# Fitting a helical minibinder to cellular retinoic acid-binding protein 1

The starting design is a 65-residue minibinder that lays two helices against cellular retinoic acid-binding protein 1 from Clupeocephala.

Target sequence: MDTSRVKREKYRKRSGFTITLIISCGITLRRDIFTAADMAEAFVGTWNLKESDKFDDYMKELGVGYATRKVGNLTKPTTIISVDGDKVTVKTQSTIKNTELSFKLGEEFDETTADDRKVKSIVTIEDGKMVHIQRWDGKETSLVREVNGNALVLTLTLGQVVCTRRYEKAA

Starting design: MSKEERREELEDVFEIELADFSRDVDEFDYMMNYDEEATDEELKKKLQKIKQHLKALILVLKMLA

Predicted starting complex, target first:
């Protein structure tokens, strides 16, 4: 490496860019250049729902009706997460409905949810967790994904309701 | 839960939702034709409820299929 490495590999940092400065400790600065693939790679995979806690309560807090909640409680979806360039895609597949979201981390987008809310959404990665915030009608809910080995834990929070859904990576 | 127990539960859920759908349709018909104090916003809210009942009924049918 240049040896040191390094000195000429160091430039500036802007909106997703890091410029490695020739004068400064540039190899560390070069490592600040990240893509969505670098930040989201741990989440990539096919994930099958195995356990769910308080999902009925979460759906009630959203205002989801009785029959739809009963169907939701009986459904075990698969979530497929992928990255292509700076785009993250989250697909949810089940017997009753398939949904797909594509977004760039840190950029707000419009989403129509499975329960027919029209929300403003933003997804970021914070402390290694994928944080999805939905805002509508002065309300906010968070959908936080965390991966530990072959387990993905989805935590859904709305008001005082905290729902946990545990997924396992497909073989 | 056995497949037969799951089916029976879903059939009960369908019957309950269908009754609620029918009731809201009857109420909408009354609001449209006989309730001179019903506002456009109240009518829209009732129609949204009817739409949600239909979506729920379709979801239950998908699980029963």
């Amino acid at each position: 490496m240049d040896t040191s490495r390094v000195k000429r590999e160091k430039y500036r940092k802007r909106s997703g860019f890091t410029i490695t400065l020739i004068i400064s400790c540039g190899i560390t600065l070069r490592r600040d250049i990240f893509t969505a693939a670098d930040m989201a790679e741990a989440f990539v995979g096919t994930w099958n729902l195995k356990e769910s806690d308080k999902f009925d309560d979460y759906m009630k807090e959203l205002g989801v009706g009785y029959a739809t909640r009963k169907v939701g409680n009986l459904t075990k979806p698969t979530t497929i997460i992928s990255v292509d360039g700076d785009k993250v895609t989250v697909k949810t597949q089940s017997t009753i409905k398939n949904t797909e979201l594509s977004f760039k981390l840190g950029e707000e987008f419009d989403e129509t949810t499975a329960d027919d809310r029209k929300v403003k959404s933003i997804v970021t990665i914070e402390d290694g967790k994928m944080v999805h915030i939905q805002r509508w009608d002065g309300k906010e809910t968070s959908l936080v994904r965390e991966v530990n080995g072959n387990a993905l834990v989805l935590t859904l929070t709305l008001g005082q309701v905290v729902c946990t859904r545990r997924y396992e990576k497909a073989a | 839960m056995s497949k037969e127990e799951r089916r029976e539960e879903l059939e009960d859920v369908f019957e309950i939702e269908l009754a609620d759908f029918s009731r809201d349709v009857d109420e909408f018909d009354y609001m449209m034709n006989y309730d001179e104090e019903a506002t456009d916003e109240e009518l829209k809210k009732k129609l949204q409820k009817i739409k949600q009942h239909l979506k729920a009924l379709i979801l239950v049918l998908k699980m029963l299929a």

On the binder's first helix, L10, V13, I16 and E17 meet a helical stretch of the target running from Y66 to L74. On its second, L59 and M63 span that stretch and the target's loop residue I96. Binder K62 also touches I96, and binder K55 pairs with target D116.

All structures and outcomes here are predictions, and experiments might tell a different story. Each design is made from, and compared with, the best one so far, called the baseline.

## 1. What does V13→W do in the first helix?

Computed binding goes down sharply. V13 nestles among the target's Y66, A67 and K70, whereas with tryptophan the binder has no reliable placement. The double ring is probably too large for a space that suits valine.

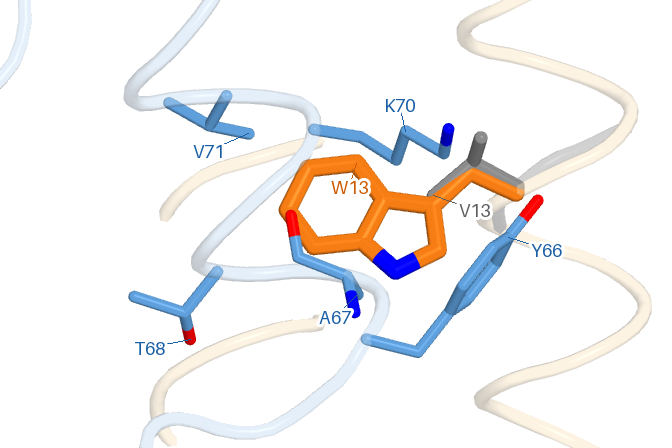
V13→W laid onto the earlier design's pose, with the old side chain gray, the new one orange, and target Y66, A67, T68, K70 and V71 blue. In every panel, a dashed line is a polar contact in that particular model; the text counts only contacts that most of the models share.

## 2. How does E9→Y fare, one turn earlier?

Computed binding goes up, and this design becomes the baseline. Glutamate only grazes target K70, while tyrosine rests against both K70 and L74. Its ring plausibly makes a better partner for leucine and for the hydrocarbon stem of lysine. Binder E17 also gains a hydrogen bond to the backbone of target A67.

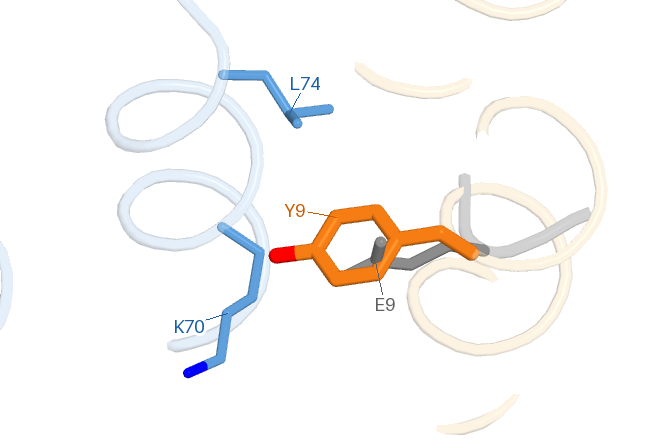
E9→Y beside target K70 and L74.

## 3. What follows from D20→S?

Computed binding stays about level, so the baseline keeps D20. Neither aspartate nor serine makes lasting contact with the target from this first-helix position, which may be why losing the charge matters little.

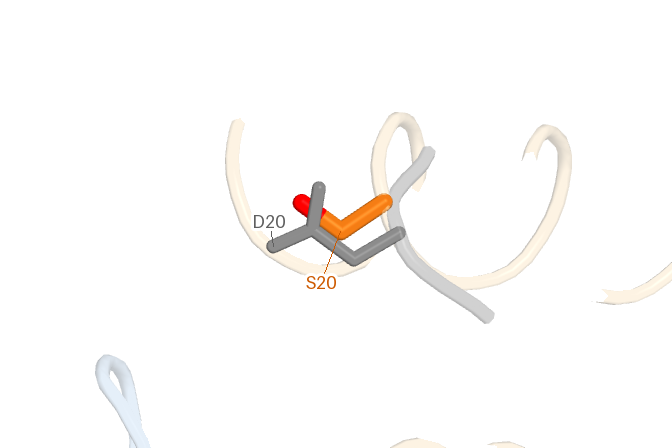
D20→S, with no target residue near enough to draw.

## 4. What happens when E17→D shortens an acidic side chain?

The change sends computed binding down. Aspartate still touches target A67 but lacks glutamate's hydrogen bond to its backbone. The charge is the same, so reach seems to be what counts. Binder M1 settles against target L74 and binder Y9 hydrogen-bonds to the backbone of target K70, without making up the loss.

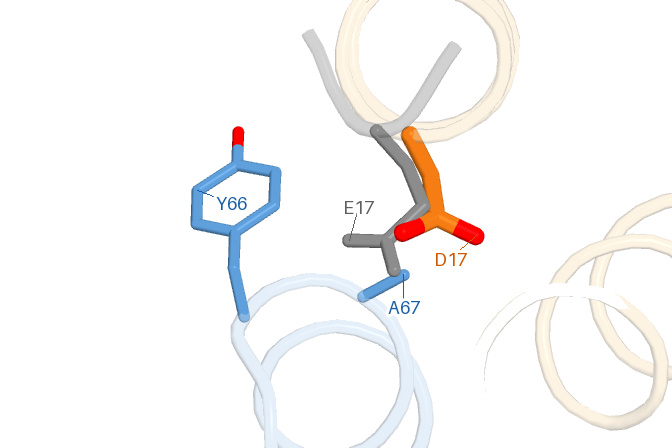
E17→D beside target Y66 and A67.

## 5. How does the second helix respond to A56→T?

Computed binding goes far down. Alanine sits lightly against the target's A67 and T68, and the threonine design finds no dependable bound arrangement. A faint contact need not mean spare room: the gap here may be too narrow for a branched side chain.

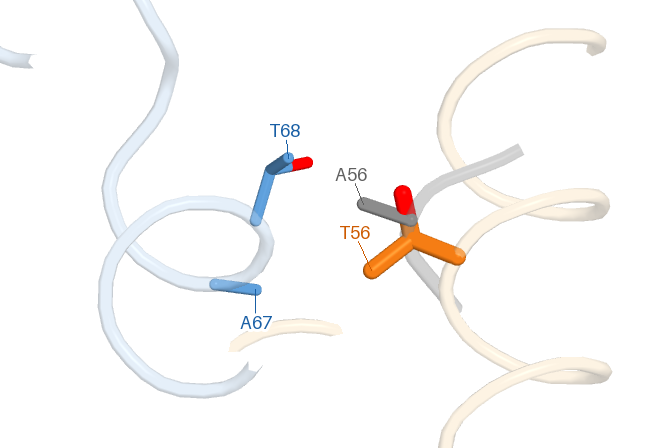
A56→T beside target A67 and T68.

## 6. What do I16→W and V60→M do together?

They take computed binding steeply down. In the baseline, I16 leans on target Y66, and V60 in the second helix brushes target A67 and V71. With both enlarged, the binder's position becomes uncertain. Crowding is a reasonable guess, but either change or both could be responsible.

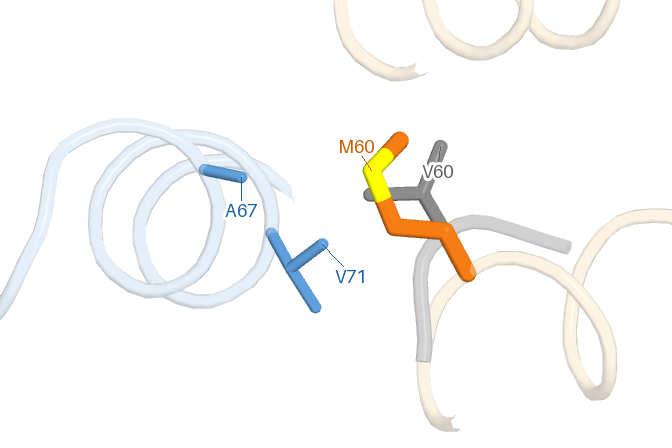
V60→M beside target A67 and V71.

## 7. Where does M1→V with I16→D lead?

Computed binding goes down. At the binder's tip, valine gives up methionine's glancing touch on target L74. D16 stays against target Y66 and adds a hydrogen bond to it, while binder Y9 loses its contact with target K70. That bond may not repay the cost of drawing a charge out of water, though the two changes cannot be judged separately.

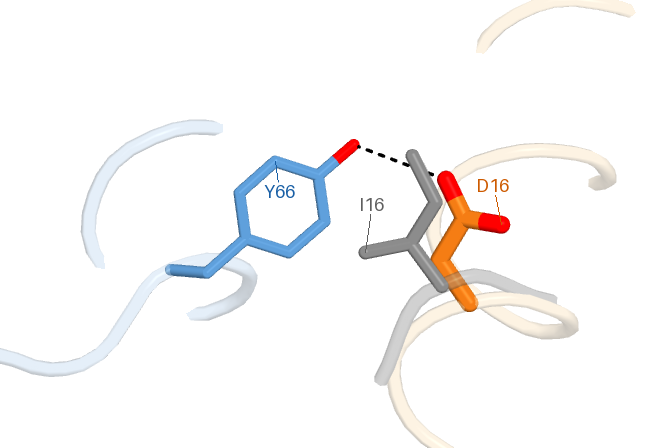
I16→D beside target Y66.

## 8. What is the effect of L10→G?

Computed binding drops a long way. L10, in the first helix, lies against target L74, and glycine has no side chain to replace it. Binder E17 also loses its hydrogen bond to target A67, and binder M63 leaves target I96, although M1 gains contact with L74. Lost hydrophobic contact is a likely cause, perhaps compounded by glycine's tendency to loosen helices.

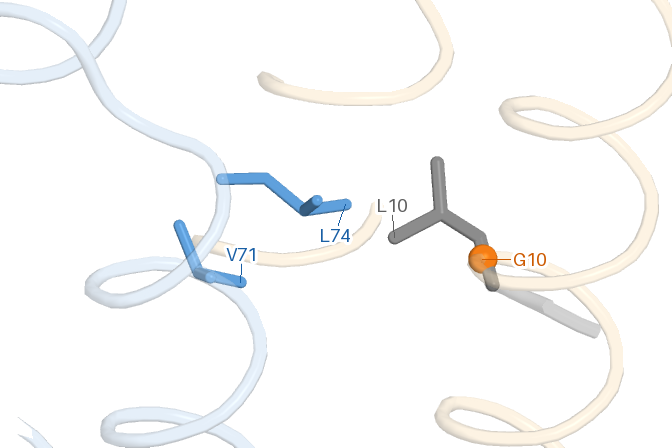
L10→G beside target V71 and L74.

## 9. How do E11→I and F28→Y fare as a pair?

Together they move computed binding up, and both enter the baseline. Neither first-helix position holds a contact with the target before or after. The contacts therefore do not explain the gain, and neither change can claim it alone.

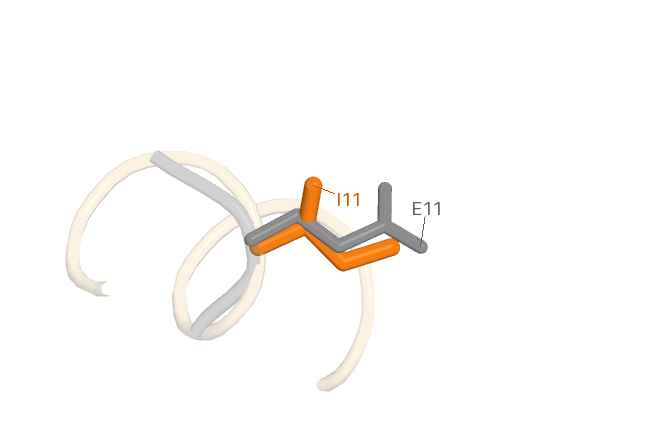
E11→I, with no target residue near enough to draw.

## 10. What comes of A56→Y?

Computed binding goes down heavily. Alanine's light touch on target A67 and T68 gives way to a complex with no trustworthy arrangement. As with threonine, the result suggests that extra bulk does not fit against this part of the target's helix.

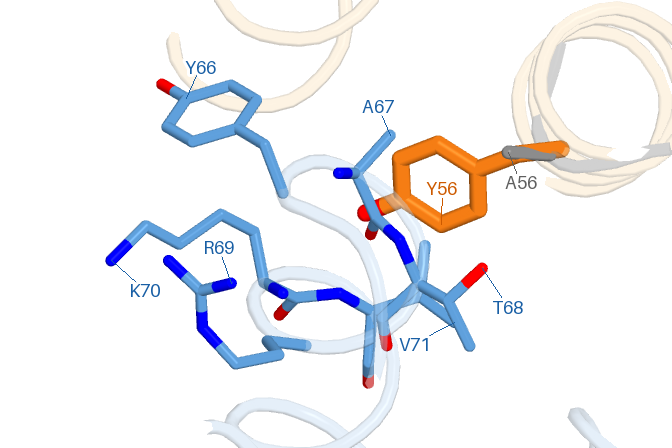
A56→Y laid onto the earlier design's pose, with target Y66, A67, T68, R69, K70 and V71.

## 11. How does V13→K compare with the baseline?

Its computed binding is far lower. Valine fits against target Y66, A67 and K70, but the lysine design cannot be placed with confidence. Lysine is longer and would bring a positive charge near K70. Taken with the tryptophan result, this points to a site suited to a compact, nonpolar side chain.

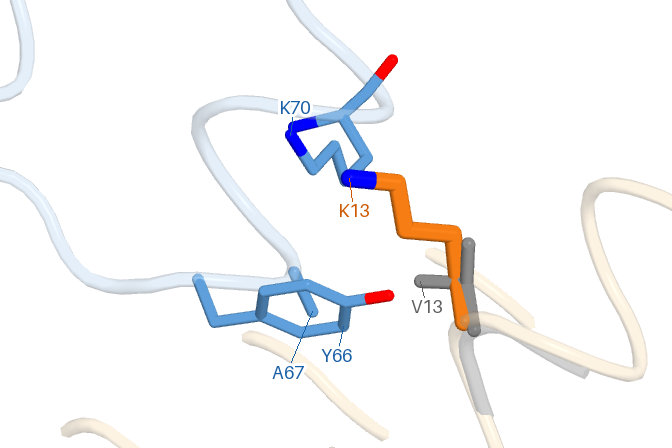
V13→K laid onto the earlier design's pose, with target Y66, A67 and K70.

## 12. What happens with A56→G?

Computed binding goes up, and G56 joins the baseline. Like alanine, glycine only skims target A67 and T68, but binder Q52 now hydrogen-bonds to the backbone of G63 in a target loop. Removing the methyl group may let the second helix settle closer, which would also fit the results for the larger threonine and tyrosine.

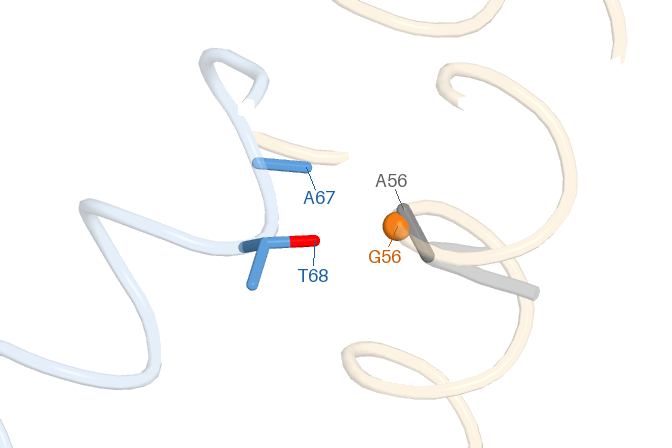
A56→G beside target A67 and T68.

## 13. What does L59→F do, one turn further along?

It brings computed binding down. Phenylalanine meets the same target residues as leucine: T68, V71 and I96. Binder V60 and K62 even gain contacts, with V71 and I96 respectively. The contacts alone do not account for the decline, though the flat ring may match this surface less well than leucine does.

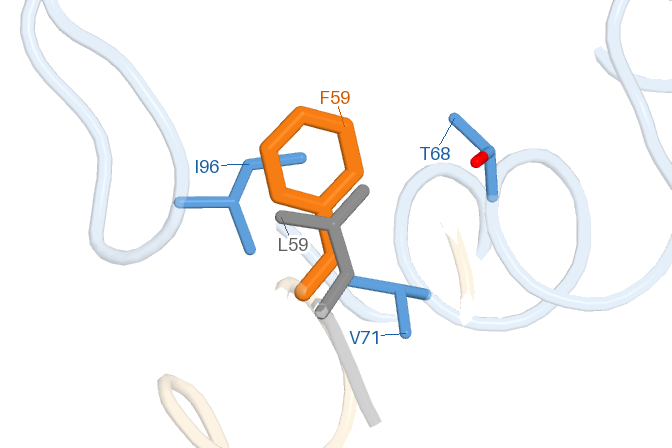
L59→F beside target T68, V71 and I96.

## 14. How does the design respond to K55→A?

Computed binding hardly moves, and the baseline retains K55. Lysine forms a salt bridge with D116 on a target strand, while alanine merely brushes target T68. The bridge seems to contribute little overall, as often happens when water competes for both charges.

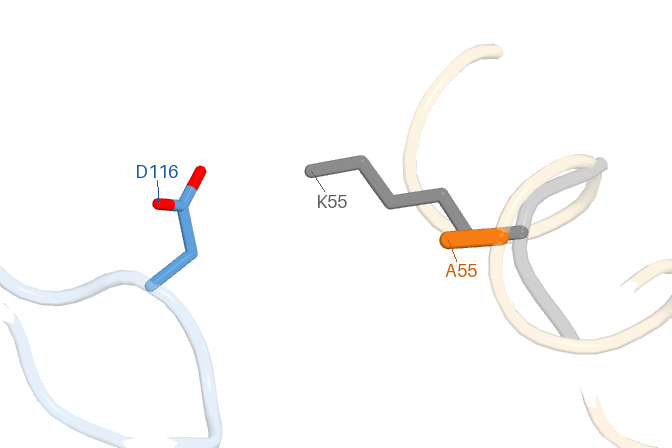
K55→A beside target D116.

## 15. What results from L10→K?

Computed binding goes down by a wide margin. Leucine's contact with target L74 disappears, and lysine forms no lasting one in its place. Lysine is comfortable in helices, so its poor showing alongside glycine suggests that the hydrophobic contact itself matters.

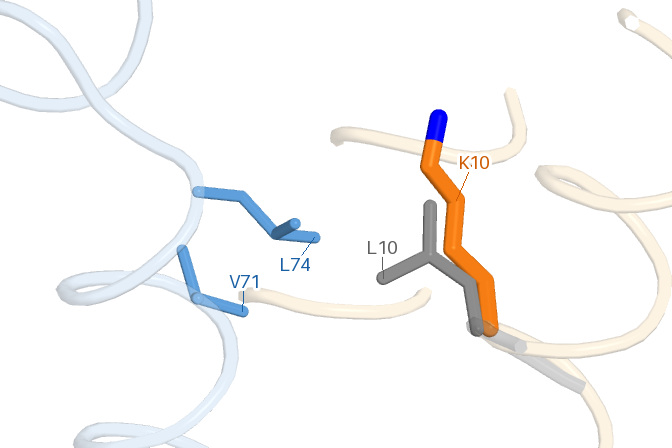
L10→K beside target V71 and L74.

## 16. What if G56→F is combined with V60→A?

Computed binding falls sharply. G56 lies just within reach of target A67 and T68, as V60 does of A67 and V71, and after the changes no convincing complex emerges. A ring at position 56 probably obstructs the approach, in line with the other large residues there, but trimming V60 could also contribute.

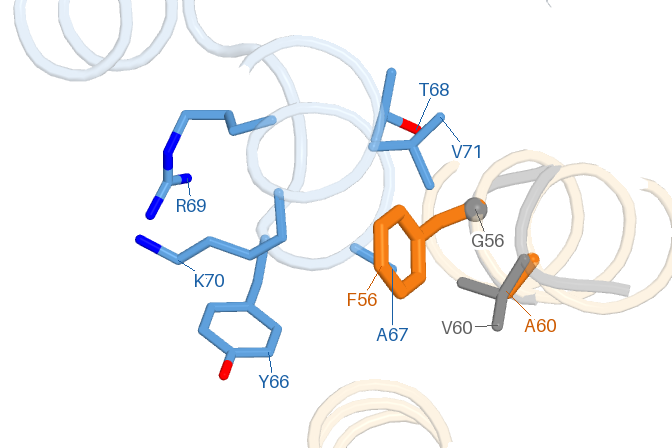
G56→F and V60→A laid onto the earlier design's pose, with target Y66, A67, T68, R69, K70 and V71.

## 17. What does E42→D do in the second helix?

Computed binding is essentially unchanged, and the baseline stands. Neither acid keeps a contact with the target. The same shortening is costly at position 17, presumably because that glutamate has a partner to reach.

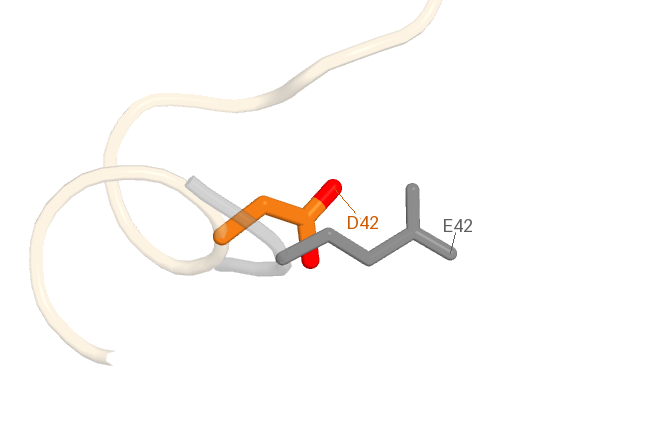
E42→D, with no target residue near enough to draw.

## The best design and what the target favors

The best is design 12, which carries E9→Y, E11→I, F28→Y and A56→G. Its computed binding is far above that of the start, and its interface is predicted with confidence.

Final sequence: MSKEERREYLIDVFEIELADFSRDVDEYDYMMNYDEEATDEELKKKLQKIKQHLKGLILVLKMLA

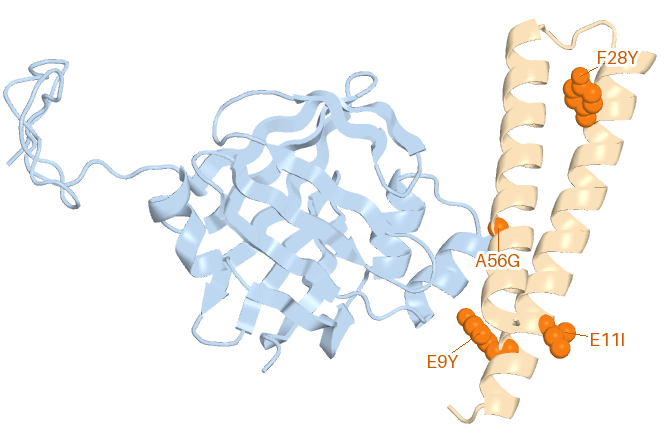
The whole final complex, with the target pale blue, the binder pale orange, and side chains that differ from the start as orange spheres.

The predictions favor a close, largely nonpolar fit along the target's helix from Y66 to L74. On the binder's first helix, that means an aromatic Y9 and a hydrophobic L10 against target L74, and a compact V13 among target Y66, A67 and K70. Position 17 does better with glutamate, long enough to reach the backbone of target A67. I16 covers target Y66, though its alternatives appear only in paired changes.

On the second helix, the predictions prefer glycine at 56, which comes with a hydrogen bond from Q52 to target G63, and leucine over phenylalanine at 59, against target T68, V71 and I96. M63, which is never varied, extends the hydrophobic surface over target V71, L74 and I96. The K55 salt bridge looks dispensable, and positions 20 and 42 tolerate the changes tried. For predicted binding, the things to avoid are added bulk at 56, a large or charged residue at 13, a shorter acid at 17, and loss of the hydrophobic side chain at 10.